# Editing a minibinder against the immunity protein CdiI

The target is CdiI, a ribonuclease toxin immunity protein from an unclassified Comamonas. Its binding site combines exposed aromatic rings with acidic and basic patches, and faces two helices of an 86-residue minibinder. All structures and binding outcomes here are computed, not measured in a laboratory.

Target sequence: MDFPIVLCNDFFPAQAFFNSMKDRDFISTLEEFAKGIGRGFDDAVCEFPGELVSEDQPFKGVKFYLFEDEVVLSKLDFLRVLEEACLIYIARHPGDRIRIEELLGLIEVRNDIFNDTGGK

Starting binder, our first working design: QNYEGFTEEEVEADIASVHIRRAYGEEGLPGALEHRVERLRAAGKSPEEVEEARRRFNRDARGMFERMYEELDALLEALEEARAAQ

Co-folded model of the target and the binder:
């Protein structure tokens, strides 16, 4: 099962991430997002600023990469994509609506997970 | 991925997911490569640097598909094991 999310070419690594995610991983992925922790599915990887080590380049938002390609989505763009993914998941799993809405709300209210704290 | 302990339903869902992911990769990766090439040219990279980047992208994409096929093989074995445990 995939997510037929179509994004602009600049966002292809984010598109690859969400379209590579299996349904059985969706809720646990949102739980990690609420902690500012990314994940990888095959070659598509999602990374939050709090995961950087001191030598990495800082960023604000959420980084997605596929192979050598990277893109950083702003909080706003990330949430728009995530909300679309949530709607698609809920349509296939309506019994999970309450939990998904709870997790999305936890992610939306946090600004700290999208900001670089210097890996310090 | 280790599929030990997966139910038949879980394994079948993962098989379907890999097939959909493969098809989506086949449709989208060519455009992603051309977009990367455009960015490198706009950044002033030489033709030789662009062609090397194209070779690396294609190698990475081939590796990704090879891992998908390895995953399918493991899932088919896991499916047989799940059915035998019934």
């Amino acid at each position: 099962m995939d997510f037929p999310i179509v994004l602009c070419n600049d966002f292809f690594p984010a598109q690859a991430f969400f379209n590579s995610m299996k349904d059985r991983d969706f809720i646990s992925t949102l739980e990690e997002f609420a902690k500012g922790i990314g994940r990888g599915f095959d070659d598509a990887v999602c990374e939050f600023p709090g995961e950087l080590v001191s030598e990495d380049q800082p960023f604000k938002g959420v980084k997605f990469y596929l192979f050598e390609d990277e893109v950083v989505l702003s909080k706003l763009d990330f949430l728009r994509v995530l909300e679309e993914a949530c709607l698609i998941y809920i349509a296939r799993h309506p019994g999970d609506r309450i939990r998904i809405e709870e997790l999305l709300g936890l992610i939306e209210v946090r600004n700290d997970i999208f900001n670089d704290t210097g890996g310090k | 991925q280790n599929y030990e302990g997966f139910t038949e339903e879980e394994v079948e869902a993962d098989i379907a997911s890999v097939h959909i992911r493969r098809a989506y990769g086949e449709e989208g990766l060519p455009g992603a490569l051309e977009h990367r090439v455009e960015r490198l040219r706009a950044a002033g990279k030489s033709p030789e640097e662009v062609e090397e980047a194209r070779r690396r992208f294609n190698r990475d994409a081939r590796g990704m598909f090879e891992r998908m096929y390895e995953e399918l093989d493991a899932l088919l074995e896991a499916l047989e094991e799940a059915r035998a445990a019934q």

## 1. Y24F and M64L

Binder Tyr24 rests against target Gln15, and binder Met64 against target Asp43 and Phe67. Given both edits, the binder is predicted to bind far worse. The mutant has no reliable pose, and either edit could be responsible.

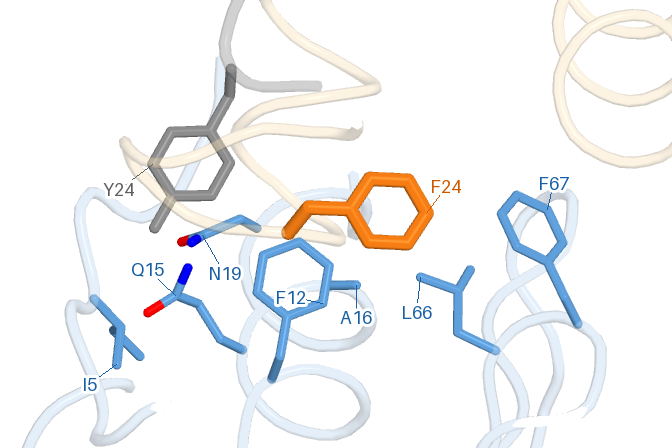
Y24F overlaid on the earlier pose near target Phe12, Gln15 and Asn19, with the old side chain gray, the new one orange and target residues blue. Each close-up shows one of several predicted models, with close polar atoms joined by dashes; the text follows the consensus of the predictions, so the two can differ.

## 2. M64L

Now only binder Met64, beside target Asp43 and Phe67, changes. Modelled engagement fades sharply, again without a dependable pose. This edit alone could account for the previous result; branched leucine may fit less well than flexible methionine.

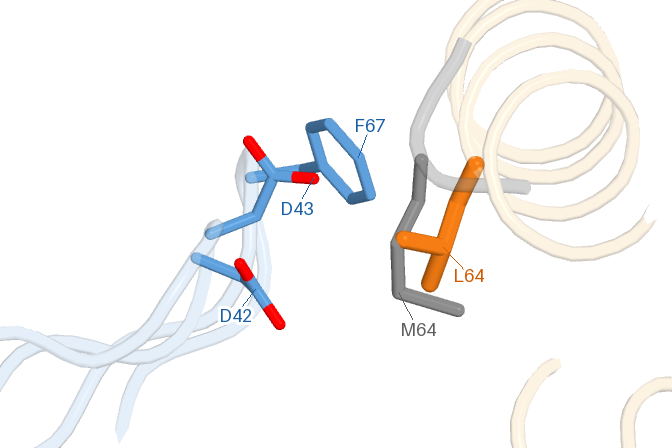
M64L beside target Asp42, Asp43 and Phe67.

## 3. R56E

Binder Arg56 forms a salt bridge with target Glu68. Predicted binding after R56E is greatly reduced. The pose becomes uncertain, plausibly because the charge reversal turns attraction into repulsion.

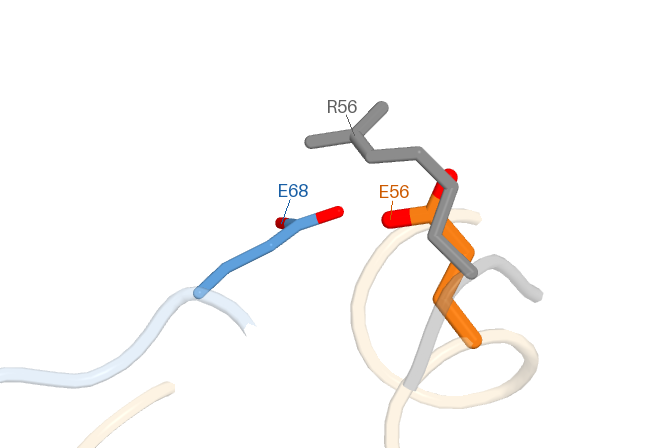
R56E beside target Glu68.

## 4. I20V and Y24F

Binder Ile20 touches target Met1, while binder Tyr24 meets target Gln15. The mutant's predicted affinity comes out far ahead, and it becomes the working design.

Val20 contacts target Phe3, Pro4 and Asn19, and Phe24 spreads across target Phe3, Phe12, Gln15, Ala16 and Asn19. Shedding a hydroxyl and trimming a neighbor may let the ring settle onto this largely nonpolar patch, though neither edit is tested alone.

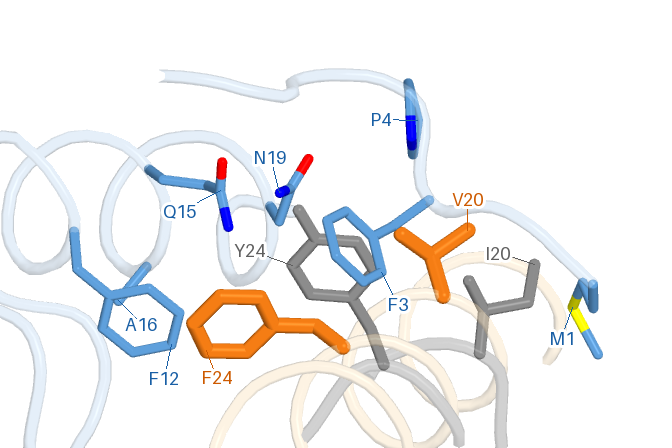
I20V and Y24F among target Met1, Phe3, Pro4, Phe12, Gln15 and Asn19.

## 5. S17Q, F57H and A61G

Binder Ser17 touches target Lys22; binder Phe57 and Ala61 lie against target Phe67. Compared with the working design, modelled binding is far inferior, with no trustworthy pose. Less nonpolar cover for target Phe67, or glycine loosening the helix, could contribute.

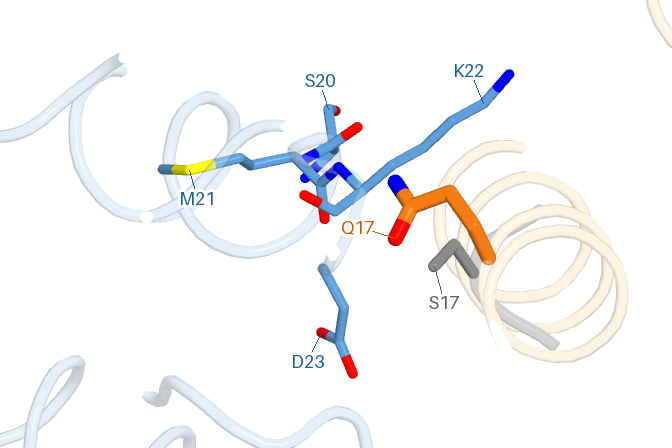
S17Q overlaid on the earlier pose near target Ser20, Lys22 and Asp23.

## 6. A32V

Binder Ala32 sits against target Phe12. With valine there, the binder is predicted to bind worse. Val32 keeps that contact and binder Met64 regains target Asp43, so the contacts do not explain the drop. Valine may be too bulky here, or less comfortable in a helix.

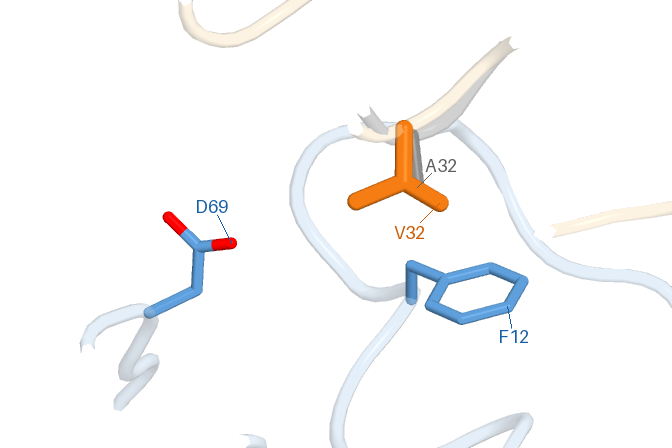
A32V near target Phe12 and Asp69.

## 7. R36F, F57V and E71D

Binder Arg36 pairs with target Glu68 and Asp69, binder Phe57 covers target Phe67, and binder Glu71 pairs with target Lys22. Computed engagement weakens greatly, and the mutant cannot be placed reliably. Removing a positive charge and shortening the other side chains could each matter.

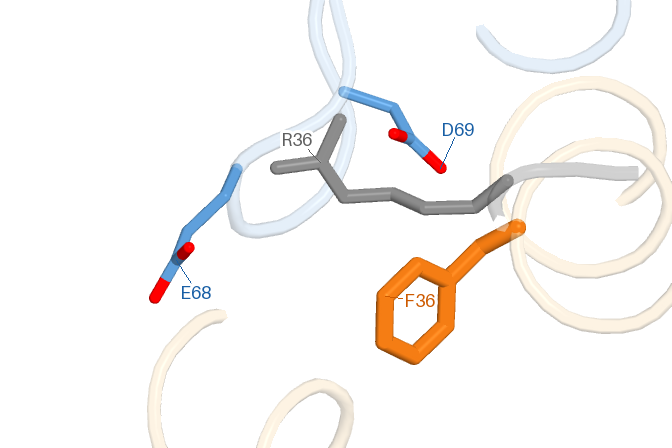
R36F overlaid on the earlier pose near target Glu68 and Asp69.

## 8. L29N

Binder Leu29 leans on target Phe12. Binding after L29N is predicted to fall steeply. Asn29 only grazes the ring, suggesting that a small polar amide cannot replace leucine's hydrophobic contact.

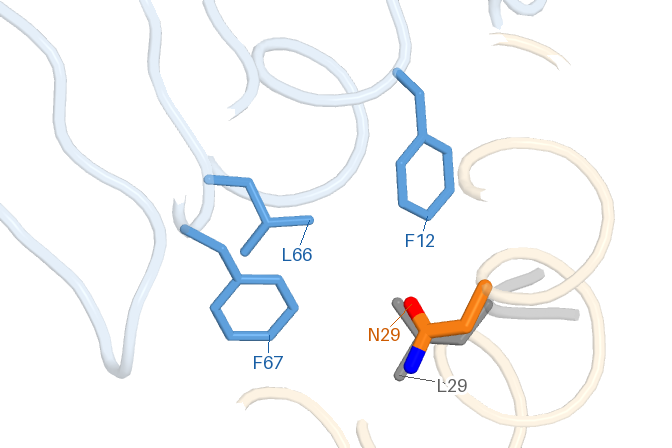
L29N near target Phe12, Leu66 and Phe67.

## 9. M64H

In the working design, binder Met64 lies against target Phe67. The histidine mutant's computed affinity comes out behind.

His64 keeps that contact and hydrogen-bonds to target Asp42 and Asp43, but binder Ala61 loses target Phe67. As with leucine, a less adaptable side chain may disturb the fit, here despite added hydrogen bonds.

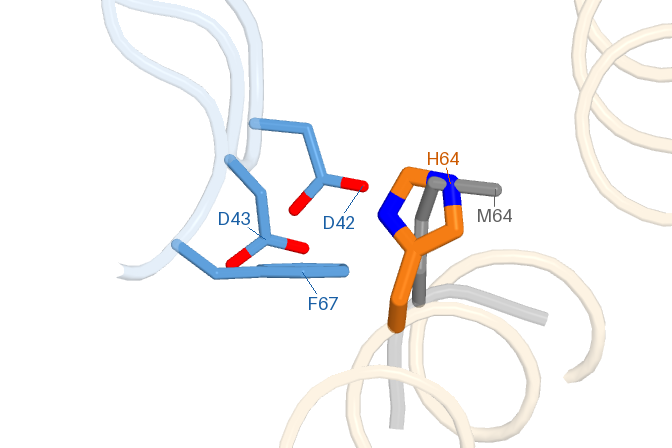
M64H beside target Asp42, Asp43 and Phe67.

## 10. G28S

Binder Gly28 makes only glancing contact with target Phe3 and Phe12. The mutant's modelled binding is superior, so G28S is carried forward.

Ser28 now sits against target Phe12, probably filling a small gap. Elsewhere, binder Glu27 moves away from the like-charged target Asp2, although binder Arg21 approaches the like-charged target Lys22.

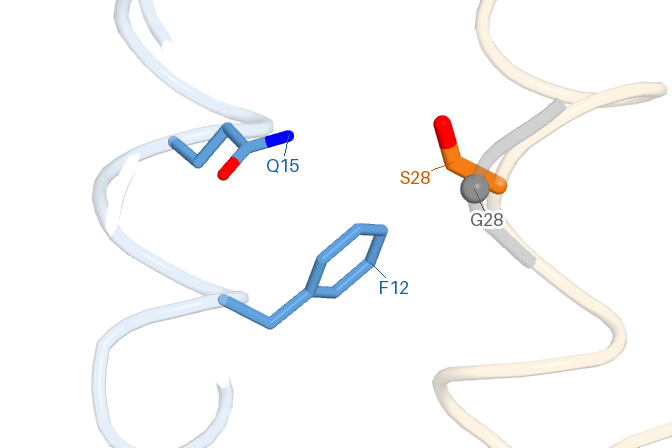
G28S near target Phe12 and Gln15.

## 11. R21L, E27R and L29Y

Binder Arg21 touches target Ser20 and pairs with target Asp42. Binder Glu27 and Leu29 touch target Phe3 and Phe12, respectively. Given these edits, the binder is expected to bind far worse. No convincing pose emerges; the lost salt bridge or crowding by tyrosine are possible causes.

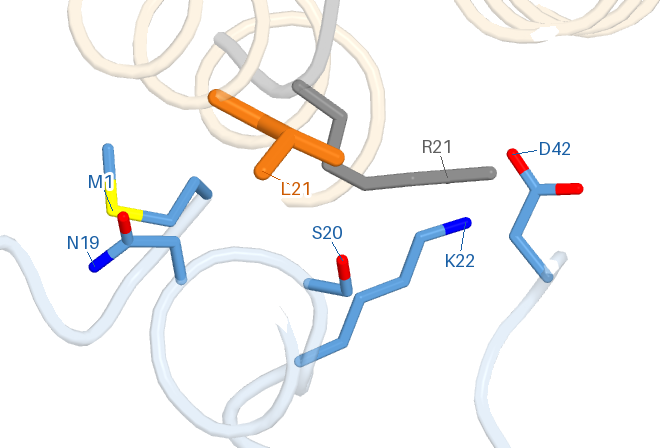
R21L near target Ser20, Lys22 and Asp42.

## 12. D14A and L29Q

Binder Asp14 forms salt bridges with target Lys22 and Arg24, and binder Leu29 meets target Phe12. Predicted engagement drops sharply, leaving the pose unresolved. Alanine removes a matched charge and glutamine echoes the polar swap of mutant 8, so either could be the cause.

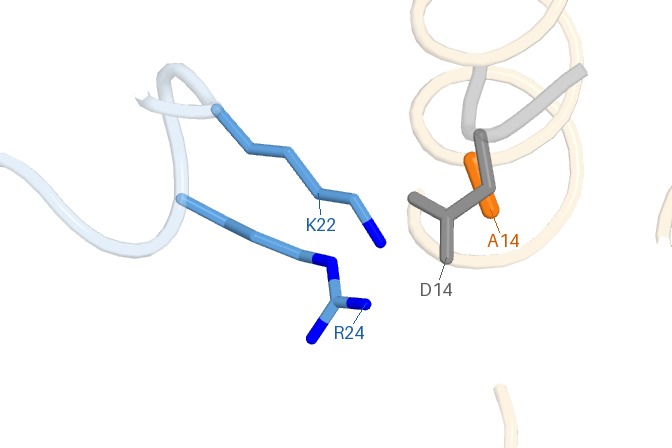
D14A overlaid on the earlier pose near target Lys22 and Arg24.

## 13. F6W, G25H and D73E

Binder Phe6 rests on target Arg24, while binder Gly25 and Asp73 have no lasting target contact. Predicted binding is improved, and all three edits join the working design.

Trp6 offers target Arg24 a broader ring, His25 hydrogen-bonds to target Ser20 and Asp42, and Glu73 stays out of contact. Binder Arg36 loses its salt bridge to target Asp69. The new ring and hydrogen bonds may both help, but their effects cannot be separated.

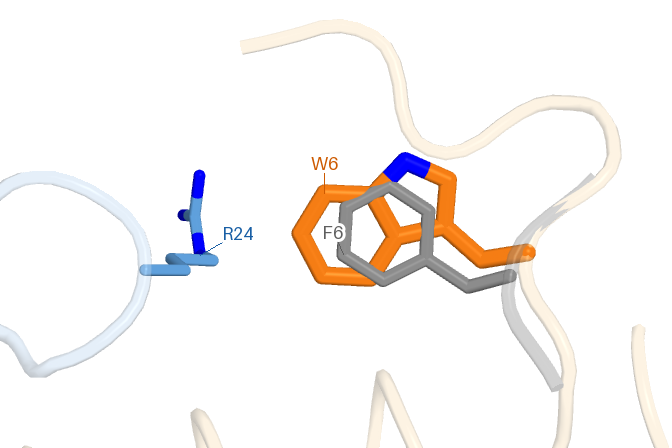
F6W beside target Arg24.

## 14. F57Y

Binder Phe57 lies against target Phe67. Predicted affinity with tyrosine comes out about even, so the working design keeps Phe57. Tyr57 holds the same contact, and binder Leu29 now also reaches target Phe67. The ring appears to matter more than the hydroxyl.

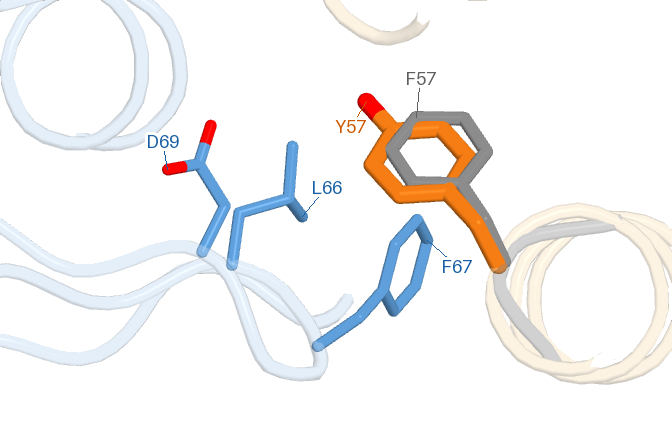
F57Y near target Leu66, Phe67 and Asp69.

## 15. H35Y, R56G and M64H

Binder His35 touches target Asn9 and hydrogen-bonds to target Asp10. Binder Arg56 pairs with target Glu68, and binder Met64 spans target Asp42, Asp43 and Phe67. The mutant's modelled binding is inferior.

Tyr35 preserves the hydrogen bond, but Gly56 gives up the salt bridge. His64 again bonds to the target aspartates while binder Ala61 loses target Phe67. Both losses plausibly contribute, and Tyr35's own effect is unknown.

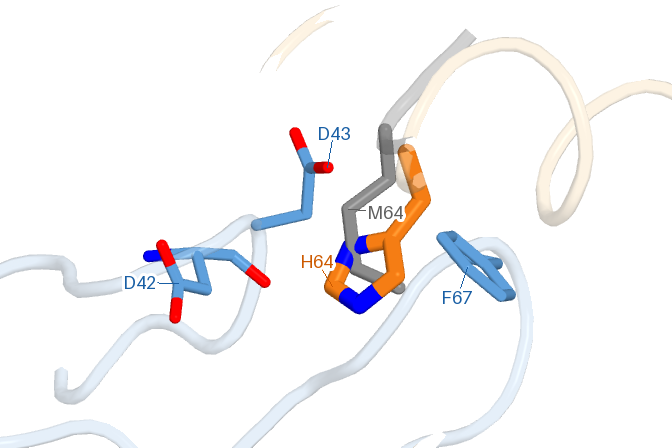
M64H with target Asp42, Asp43 and Phe67.

## 16. D14E, R36Q and E71Q

Binder Asp14 pairs with target Lys22 and Arg24, binder Arg36 with target Glu68, and binder Glu71 with target Lys22. With these edits, the binder is predicted to bind worse.

Glu14 retains its salt bridges, but Gln36 only touches target Asp69, and Gln71 loses contact. Neutralizing those charges may cost more than a new pairing of binder Arg39 with target Asp10 returns.

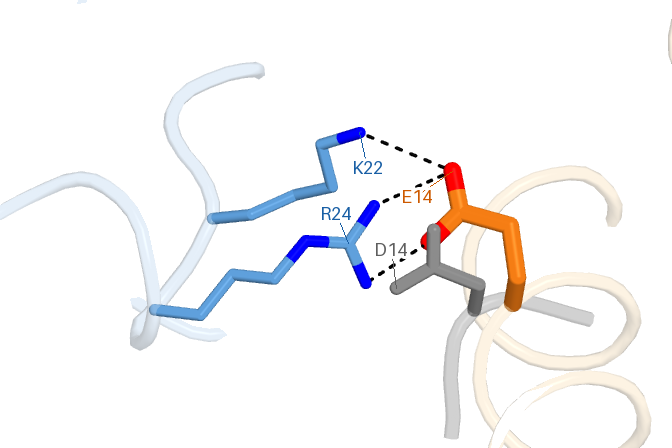
D14E beside target Lys22 and Arg24.

## The resulting design

Mutant 13 is the best overall, carrying F6W, I20V, Y24F, G25H, G28S and D73E. It is predicted to bind far better than the starting binder, with a confidently modelled interface.

Final sequence: QNYEGWTEEEVEADIASVHVRRAFHEESLPGALEHRVERLRAAGKSPEEVEEARRRFNRDARGMFERMYEELEALLEALEEARAAQ

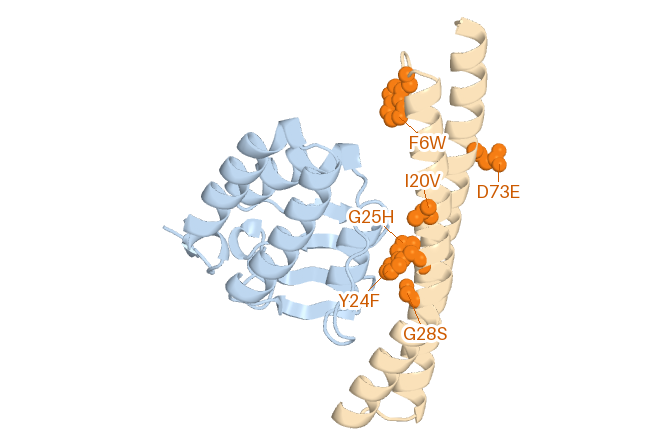
The final complex, with the target pale blue, the binder pale orange and side chains that differ from the start as orange spheres.

## What this target wants

The predictions favor close packing around two target rings. Around target Phe12, the binder does best with aromatic Phe24, introduced alongside Val20, plus small Ser28, hydrophobic Leu29 and compact Ala32. Around target Phe67, they favor phenylalanine or tyrosine at binder position 57, with Ala61 and flexible Met64.

Matched charges surround this core. Binder Arg36, Arg39 and Arg56 face target Glu68 and Asp69, binder Arg21 and Arg67 face target Asp42 and Asp43, and binder Asp14 and Glu71 serve the basic patch of target Lys22 and Arg24. Binder His25 and His35 supply hydrogen bonds, and Trp6 covers target Arg24, though their individual value is untested.

The clearest edits to avoid are asparagine at binder position 29, valine at 32, glutamate at 56, and leucine or histidine at 64. Removing other salt bridges also looks unfavorable, but that evidence comes only from combined edits.